User: What chemical problem does this site on an orphan protein from Gammaproteobacteria pose for an antibody Fv?

Target: MSLGIVSLLFYSQVSLAAVQDEINHLLGFVASTHCQYERNGEYHLGPKALAHIEKKYAYYKKEIKTAEDFIALSATKSSMSGREYLVHCPNQTVIPSKTWLLMELKAFRSLKAAQ

Starting Fv: VH: EVQLVQSGAEVKKPGASVKVSCKASGYGATINEVYWVRQAPGQGLEWIGEIDDLDDYINFNEKFKSRATLTVDTSTSTAYLELSSLRSEDTAVYYCARDKKTSYWGQGTLVTVSS VL: DIQMTQSPSSLSASVGDRVTITCKASQNIKKYLAWFQQKPGKAPKGLIYSATKLFSGVPSRFSGSGSGTDFTLTISSLQPEDFATYYCQQYSSTPDTFGQGTKVEIK

The two are predicted to dock like this:
């Protein structure tokens, strides 16, 4: 099926671009947050949280194939201490960074699917 | 394959400081996550502390916390342990190790503290 | 701090013997236990991590078992190069702590 072969190649290229779009969205979401990002007991504003996540992203880049991999490896927990990163938003329950970013990823995917 | 190469043996007087280096070398060598262990002559192994430069995380065995400093220079792929206010009981071989799940250990650095 | 207690402190054995070393933690460390081999004048070498998993390049005669507080390192058929001191290490919580070591000597 020549159309099926072309579709698989396009899905592969779109999937790579889609993954990069998803990761870029999550990075922007972190950069612009008004929440405080807690890492190993220290609190950080959006730009500093972004800088840290980008550092881990660069370190784990070869292992990251999906936006979920990006979240798990770059934005979930300290590998050495094992402590989860936490997000403190005004008037909201503290939630893990993993949960926060997975919720945003789901929302982003829903928006893209409606387009 | 990664190697950890430590600085050479040191002889110090009580009250001095020592700075031991641990350089990662080899293909794909990076150093972000390091822990330090020492072994006094004829004795077992003692954990000193750990540093994760990706997370800006440092933790010490309380015994050493007031006298030990851990740093990482990612530009040179080198980790450092500095121990101040040396005493004779600090005489030991000092080892660096990378990641708690790998077997990469430095060759050890003998620090001798004598009057 | 989590205390790690190894048994025995030393043992004498012959080539071909089955050797068993135990390590007990003062509290539950789940599977976060490693075993190391150290020869005189050398850095420790990893044998087992996560209680049961062999590091790359470690001979299959080495095996680890246990979880929680009781752990065992077994050498199924001791070889001449296995005469060394063996340490367990917990990495469940900081500070990491080591057992006092078990010296395996030739009989």
């Amino acid at each position: 099926m020549s159309l099926g072969i072309v579709s698989l190649l396009f899905y592969s290229q779109v999937s790579l671009a889609a993954v990069q779009d998803e990761i870029n969205h999550l990075l922007g979401f972190v950069a612009s947050t008004h929440c405080q990002y807690e890492r190993n007991g220290e609190y950080h504003l959006g730009p500093k949280a972004l800088a840290h996540i980008e550092k881990k992203y660069a370190y784990y880049k070869k292992e990251i194939k999906t936006a979920e991999d990006f979240i798990a490896l770059s934005a979930t927990k300290s590998s050495m201490s094992g402590r989860e990163y936490l997000v403190h938003c005004p008037n909201q329950t503290v939630i893990p960074s993993k949960t926060w970013l997975l919720m945003e990823l789901k929302a982003f995917r829903s928006l893209k699917a409606a387009q | 394959e990664v190697q950890l190469v430590q600085s050479g043996a040191e002889v110090k007087k009580p009250g001095a400081s020592v700075k031991v280096s641990c350089k990662a070398s080899g293909y794909g060598a990076t150093i972000n996550e390091v822990y330090w262990v020492r072994q006094a002559p004829g004795q077992g192994l003692e954990w000193i502390g750990e540093i994760d430069d990706l997370d800006d995380y440092i933790n010490f065995n309380e015994k050493f916390k007031s006298r030990a400093t851990l740093t990482v220079d990612t530009s040179t792929s080198t980790a450092y342990l500095e121990l101040s206010s040396l005493r004779s009981e600090d005489t030991a071989v000092y080892y660096c190790a990378r990641d708690k799940k790998t077997s990469y250990w430095g060759q050890g650095t003998l620090v001798t503290v004598s009057s | 701090d989590i205390q790690m207690t190894q048994s025995p402190s030393s043992l004498s054995a012959s080539v071909g013997d089955r050797v068993t070393i135990t390590c007990k933690a003062s509290q539950n460390i789940k599977k976060y236990l490693a075993w190391f081999q150290q020869k005189p004048g050398k850095a420790p070498k990893g044998l087992i991590y996560s209680a049961t998993k062999l590091f790359s390049g470690v001979p299959s005669r080495f095996s680890g078992s246990g979880s929680g507080t009781d752990f065992t390192l077994t050498i199924s058929s001791l070889q001449p190069e296995d005469f060394a001191t063996y340490y367990c290490q917990q990495y469940s919580s900081t500070p990491d702590t080591f057992g006092q070591g078990t010296k395996v000597e030739i009989k």

Reply: The Fv must accommodate positive charges, hydroxyls and greasy side chains close together. Target helices present H52, K55, K56, Y59 and Y60, a strand supplies R39, and loops add N40 and S78 through Y85. Binder residues are marked VH or VL, numbered sequentially along each chain. All structures and outcomes here are predicted, not measured.

User: Does the VH Y57P mutant lose affinity?

Reply: Yes, it is predicted to. VH Y57, in CDR-H2, rests against target N40, M80 and S81, whereas the mutant cannot be placed reliably. Proline may distort the loop.

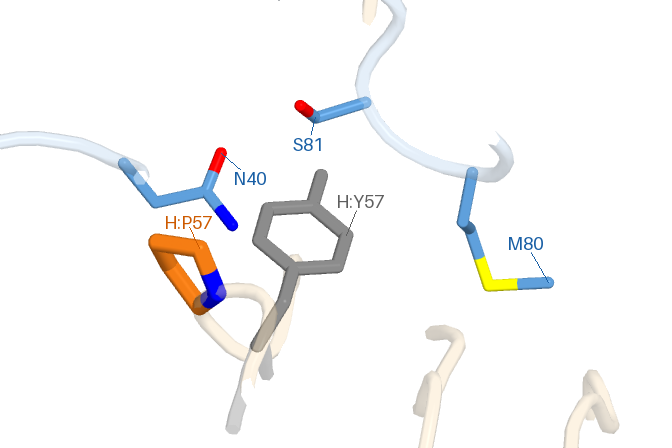
VH Y57P overlaid on the earlier pose near target N40, M80 and S81, with the old side chain gray, the new orange and the target blue. Each close-up shows one of several predicted models, with close polar atoms joined by dashes; a bond that most other predictions lack is treated as absent in the text.

User: Is VH D53W with VH Y57N an upgrade?

Reply: Yes, a predicted upgrade, and it becomes the template, the best design so far. In CDR-H2, VH W53 trades a salt bridge with target K55 for packing against it, keeping the backbone hydrogen bond. VH N57 retains only target N40. VH L54 shifts from target K55 to K56 and Y60, VH N32 gains a hydrogen bond to target Y59, and VH D56 loses its salt bridge to target R39. Tryptophan may suit lysine's hydrocarbon stem, but neither substitution can be credited alone.

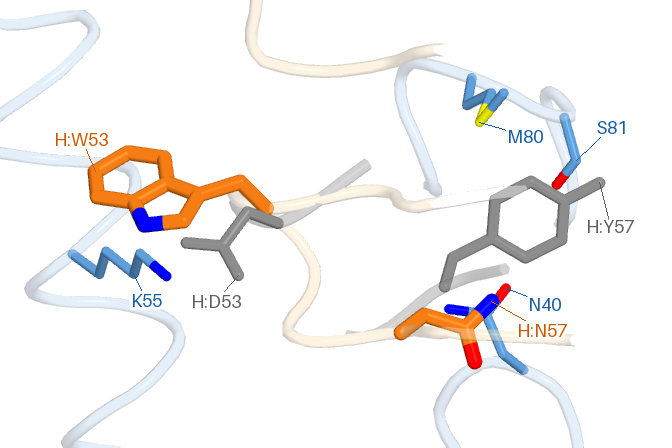
VH D53W and Y57N with target N40, K55, M80 and S81.

User: Rate VH N32L: helps, hurts, or neutral?

Reply: Neutral in the predictions, so the template stays. Leucine keeps this CDR-H1 position against target Y59 but cannot hydrogen-bond to it, and the bond from VH E33 to target S79 also disappears. Packing apparently suffices here.

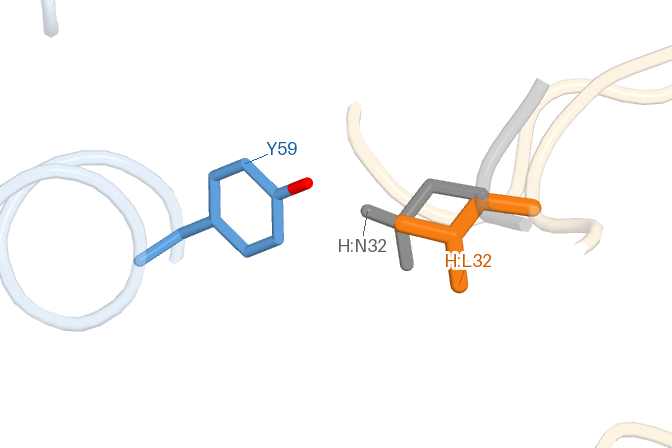
VH N32L beside target Y59.

User: What would you expect from VH D52Y with VL S92G?

Reply: Probably much weaker binding. In the template, VH D52 in CDR-H2 lies against target M80, and the backbone of VL S92 in CDR-L3 hydrogen-bonds to target R83. The mutant has no dependable pose, and either substitution could be responsible.

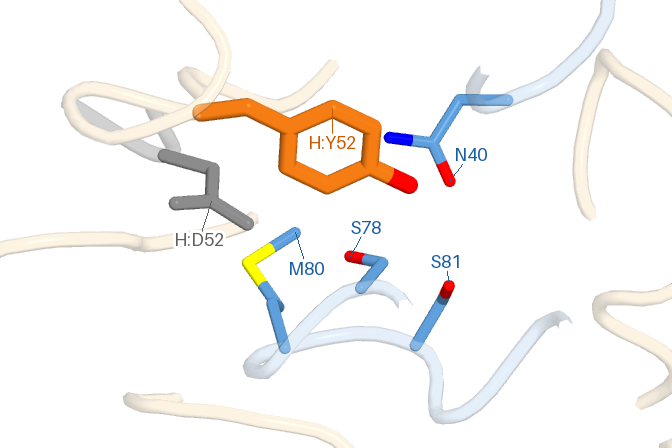
VH D52Y among target N40, S78, M80 and S81.

User: Is VH T30L predicted to be the better binder?

Reply: No, it is predicted worse. This CDR-H1 threonine hydrogen-bonds to target Y59, while leucine only leans on it. The hydroxyl seems worth more here than added hydrophobic surface.

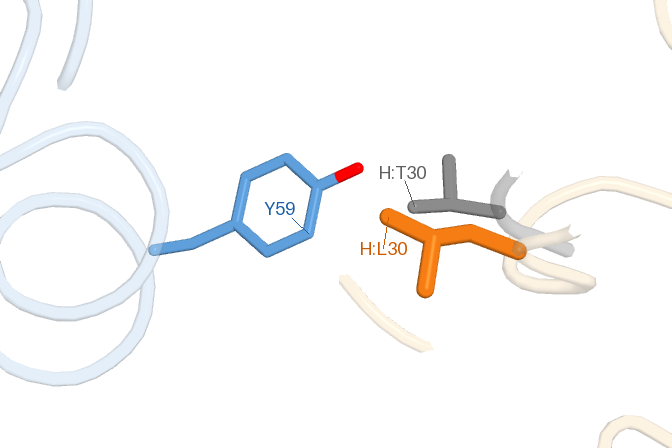
VH T30L beside target Y59.

User: Does VH V34L with VL S92E cost affinity?

Reply: Yes, modelled affinity falls. VH position 34, in CDR-H1, only grazes target M80 with either residue. VL E92 keeps the backbone hydrogen bond to target R83 and adds a salt bridge. These contacts leave the loss unexplained.

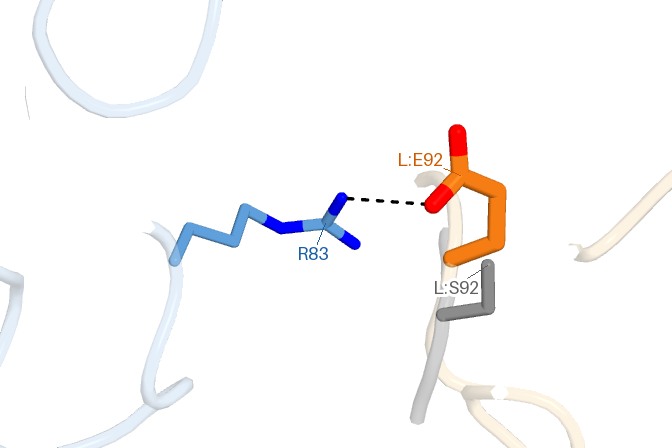
VL S92E beside target R83.

User: Is VH D52Y alone an upgrade over the template?

Reply: No, it is a large predicted downgrade. Aspartate's contact with target M80 gives way to an unresolved pose, so this substitution is enough to do serious damage without VL S92G. The ring is probably too bulky.

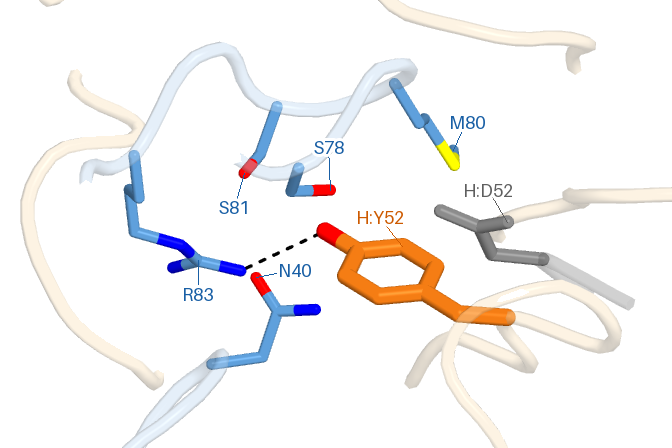
VH D52Y among target N40, S78, M80, S81 and R83.

User: How does VH E50L rate?

Reply: It hurts predicted binding. This CDR-H2 glutamate sits against target M80, yet leucine yields no trustworthy pose. Being near methionine does not necessarily call for a hydrophobic residue; the charge may matter on this basic surface.

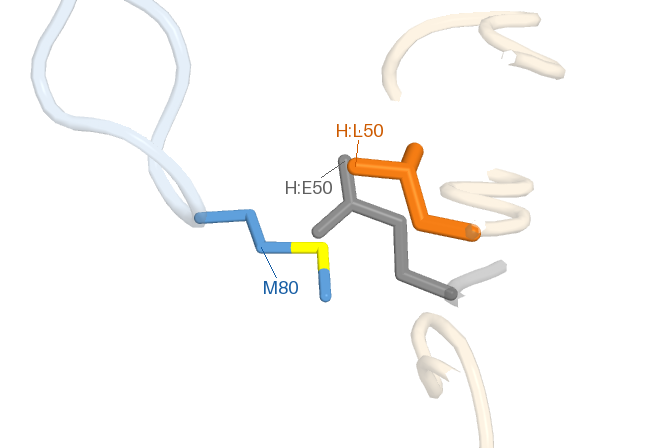
VH E50L beside target M80.

User: What should VH E33R with VL S92T do to binding?

Reply: Probably weaken it greatly. VH E33, in CDR-H1, hydrogen-bonds to target S79 and contacts S79 and M80, while the VL S92 backbone bonds to target R83. No convincing pose emerges for the mutant. A long cation may fit poorly here, but the substitutions' effects cannot be separated.

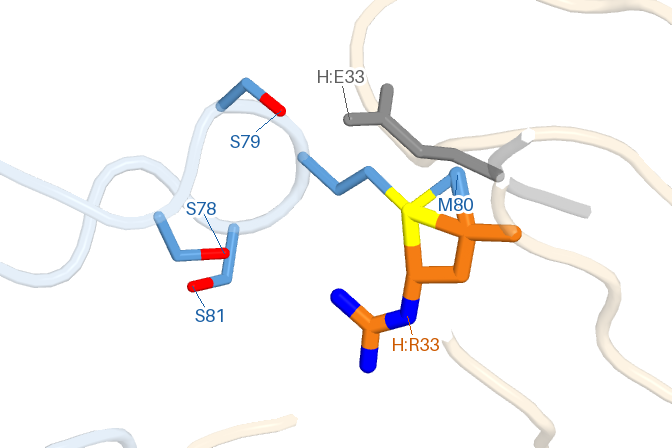
VH E33R near target S78, S79, M80 and S81.

User: Is VH E33D predicted to bind better?

Reply: Yes, predicted better, and it becomes the template. Aspartate gives up target S79 but stays against M80, while VL Y32 in CDR-L1 gains a hydrogen bond to the target E84 backbone. The shorter acid may let the target loop settle more comfortably.

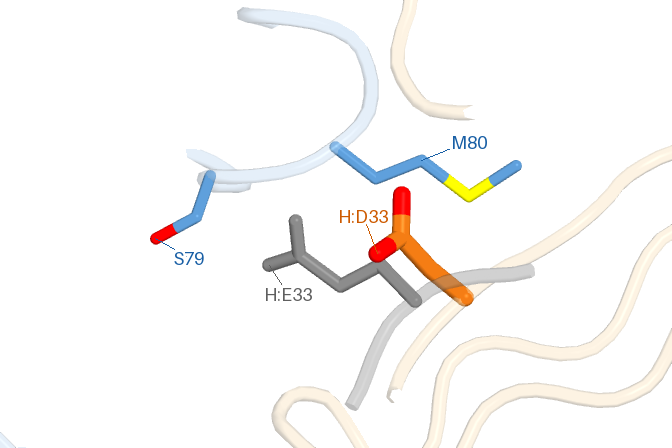
VH E33D with target S79 and M80.

User: Does the VH D99G mutant lose affinity?

Reply: Yes, a loss is predicted. In CDR-H3, VH D99 touches target M80, while glycine makes no lasting contact. VH K100 loses its backbone hydrogen bond with target M80 and its packing on S81, and VH E50 loses a salt bridge to target R83. New contacts with target Y59, S78 and M80 apparently do not compensate.

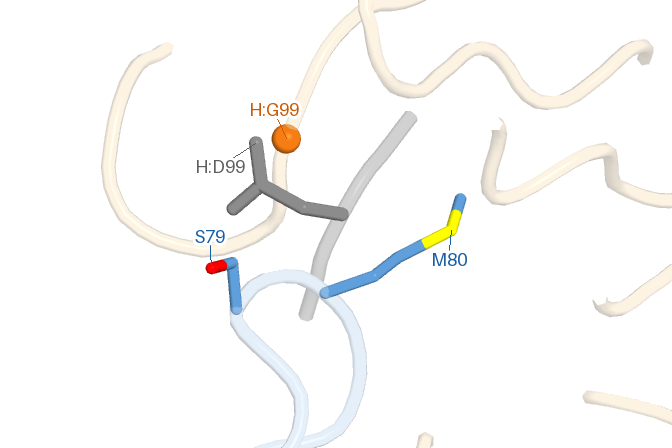
VH D99G with target S79 and M80.

User: Is VH D99T an upgrade?

Reply: No, a computed downgrade. Threonine only brushes target M80. VH L54 leaves target K56, and VL Y32 loses its bond to target E84. Those losses may outweigh new hydrogen bonds to target S78 and R83 and relief of repulsion between VH K100 and target R83.

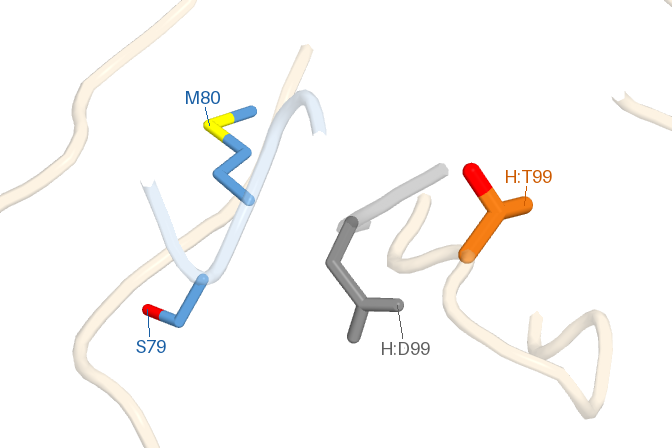
VH D99T with target S79 and M80.

User: Does VH D99M help, hurt, or neither?

Reply: It helps in the predictions and becomes the template. Methionine also only brushes target M80, so direct contact does not explain the gain. VH K100 exchanges its target M80 and S81 contacts for a hydrogen bond to the S79 backbone and no longer crowds R83. That repulsion also eases with threonine, so the new bond is the likelier contributor.

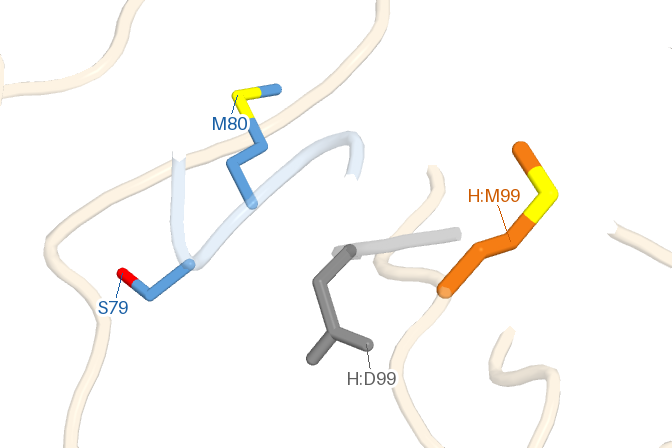
VH D99M with target S79 and M80.

User: What do you expect of VH N57G?

Reply: Probably far weaker binding. Contact with target N40 vanishes, although VH D52 gains a hydrogen bond to target S78 and VL D96 a salt bridge to target R83. Together with the proline result, this suggests the position needs a side chain and an ordinary backbone.

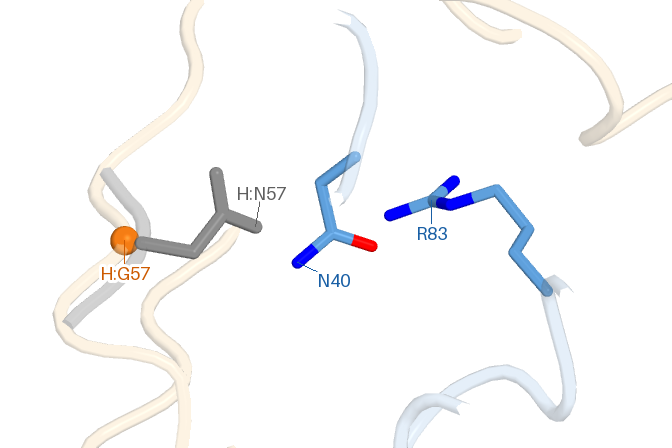
VH N57G with target N40 and R83.

User: Is VH Y35S with VL Y91I predicted to bind better?

Reply: No, predicted worse. In CDR-H1, serine scarcely reaches target M80, which tyrosine contacts. In CDR-L3, isoleucine loses tyrosine's packing on target S81 and backbone hydrogen bond to R83. The VH E50 salt bridge and VH K100 hydrogen bond also go, despite some gains in CDR-H2. Either ring, or both, may brace the interface.

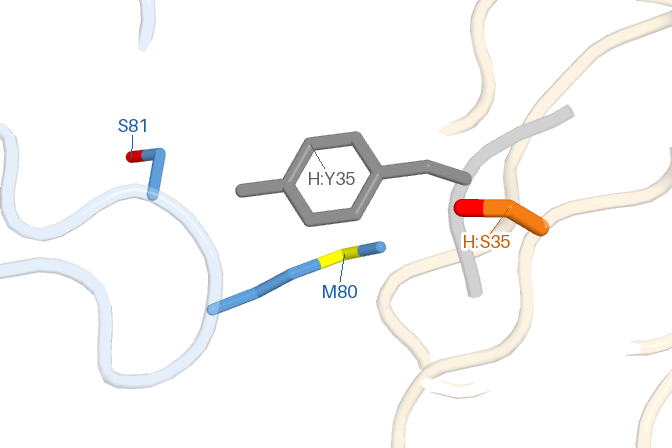
VH Y35S with target M80 and S81.

User: Which design is best overall, and what does this target want?

Reply: The best carries VH E33D, D53W, Y57N and D99M. It is predicted to bind far better than the start, with moderate confidence in its interface.

Final Fv: VH: EVQLVQSGAEVKKPGASVKVSCKASGYGATINDVYWVRQAPGQGLEWIGEIDWLDDNINFNEKFKSRATLTVDTSTSTAYLELSSLRSEDTAVYYCARMKKTSYWGQGTLVTVSS VL: DIQMTQSPSSLSASVGDRVTITCKASQNIKKYLAWFQQKPGKAPKGLIYSATKLFSGVPSRFSGSGSGTDFTLTISSLQPEDFATYYCQQYSSTPDTFGQGTKVEIK

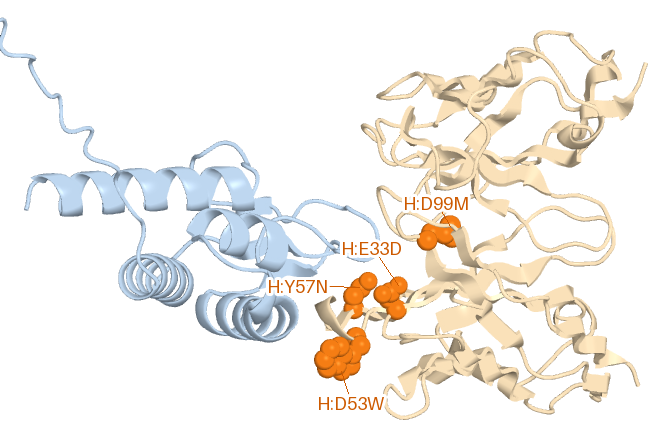
The final complex, with the target pale blue, the binder pale orange and side chains changed from the start as orange spheres.

At the target helices, the predictions favor VH W53 and L54 covering lysines and tyrosines, with threonine at VH 30. Acids meet the positive charges: VH D55 pairs with target K56, VH D56 with K55, and VH E50 with R83. VH N57 maintains contact with target N40.

Around target M80, they favor short acids at VH 33 and 52, and methionine at VH 99, with VH K100 bonding to the target S79 backbone. Tyrosines at VH 35, VL 32 and VL 91 line the same target loop.

They disfavor a bulky ring at VH 52, proline or glycine at VH 57, glycine or threonine at VH 99, and leucine at VH 30 or 50. Arginine at VH 33 is suspect, though it appears only in combination.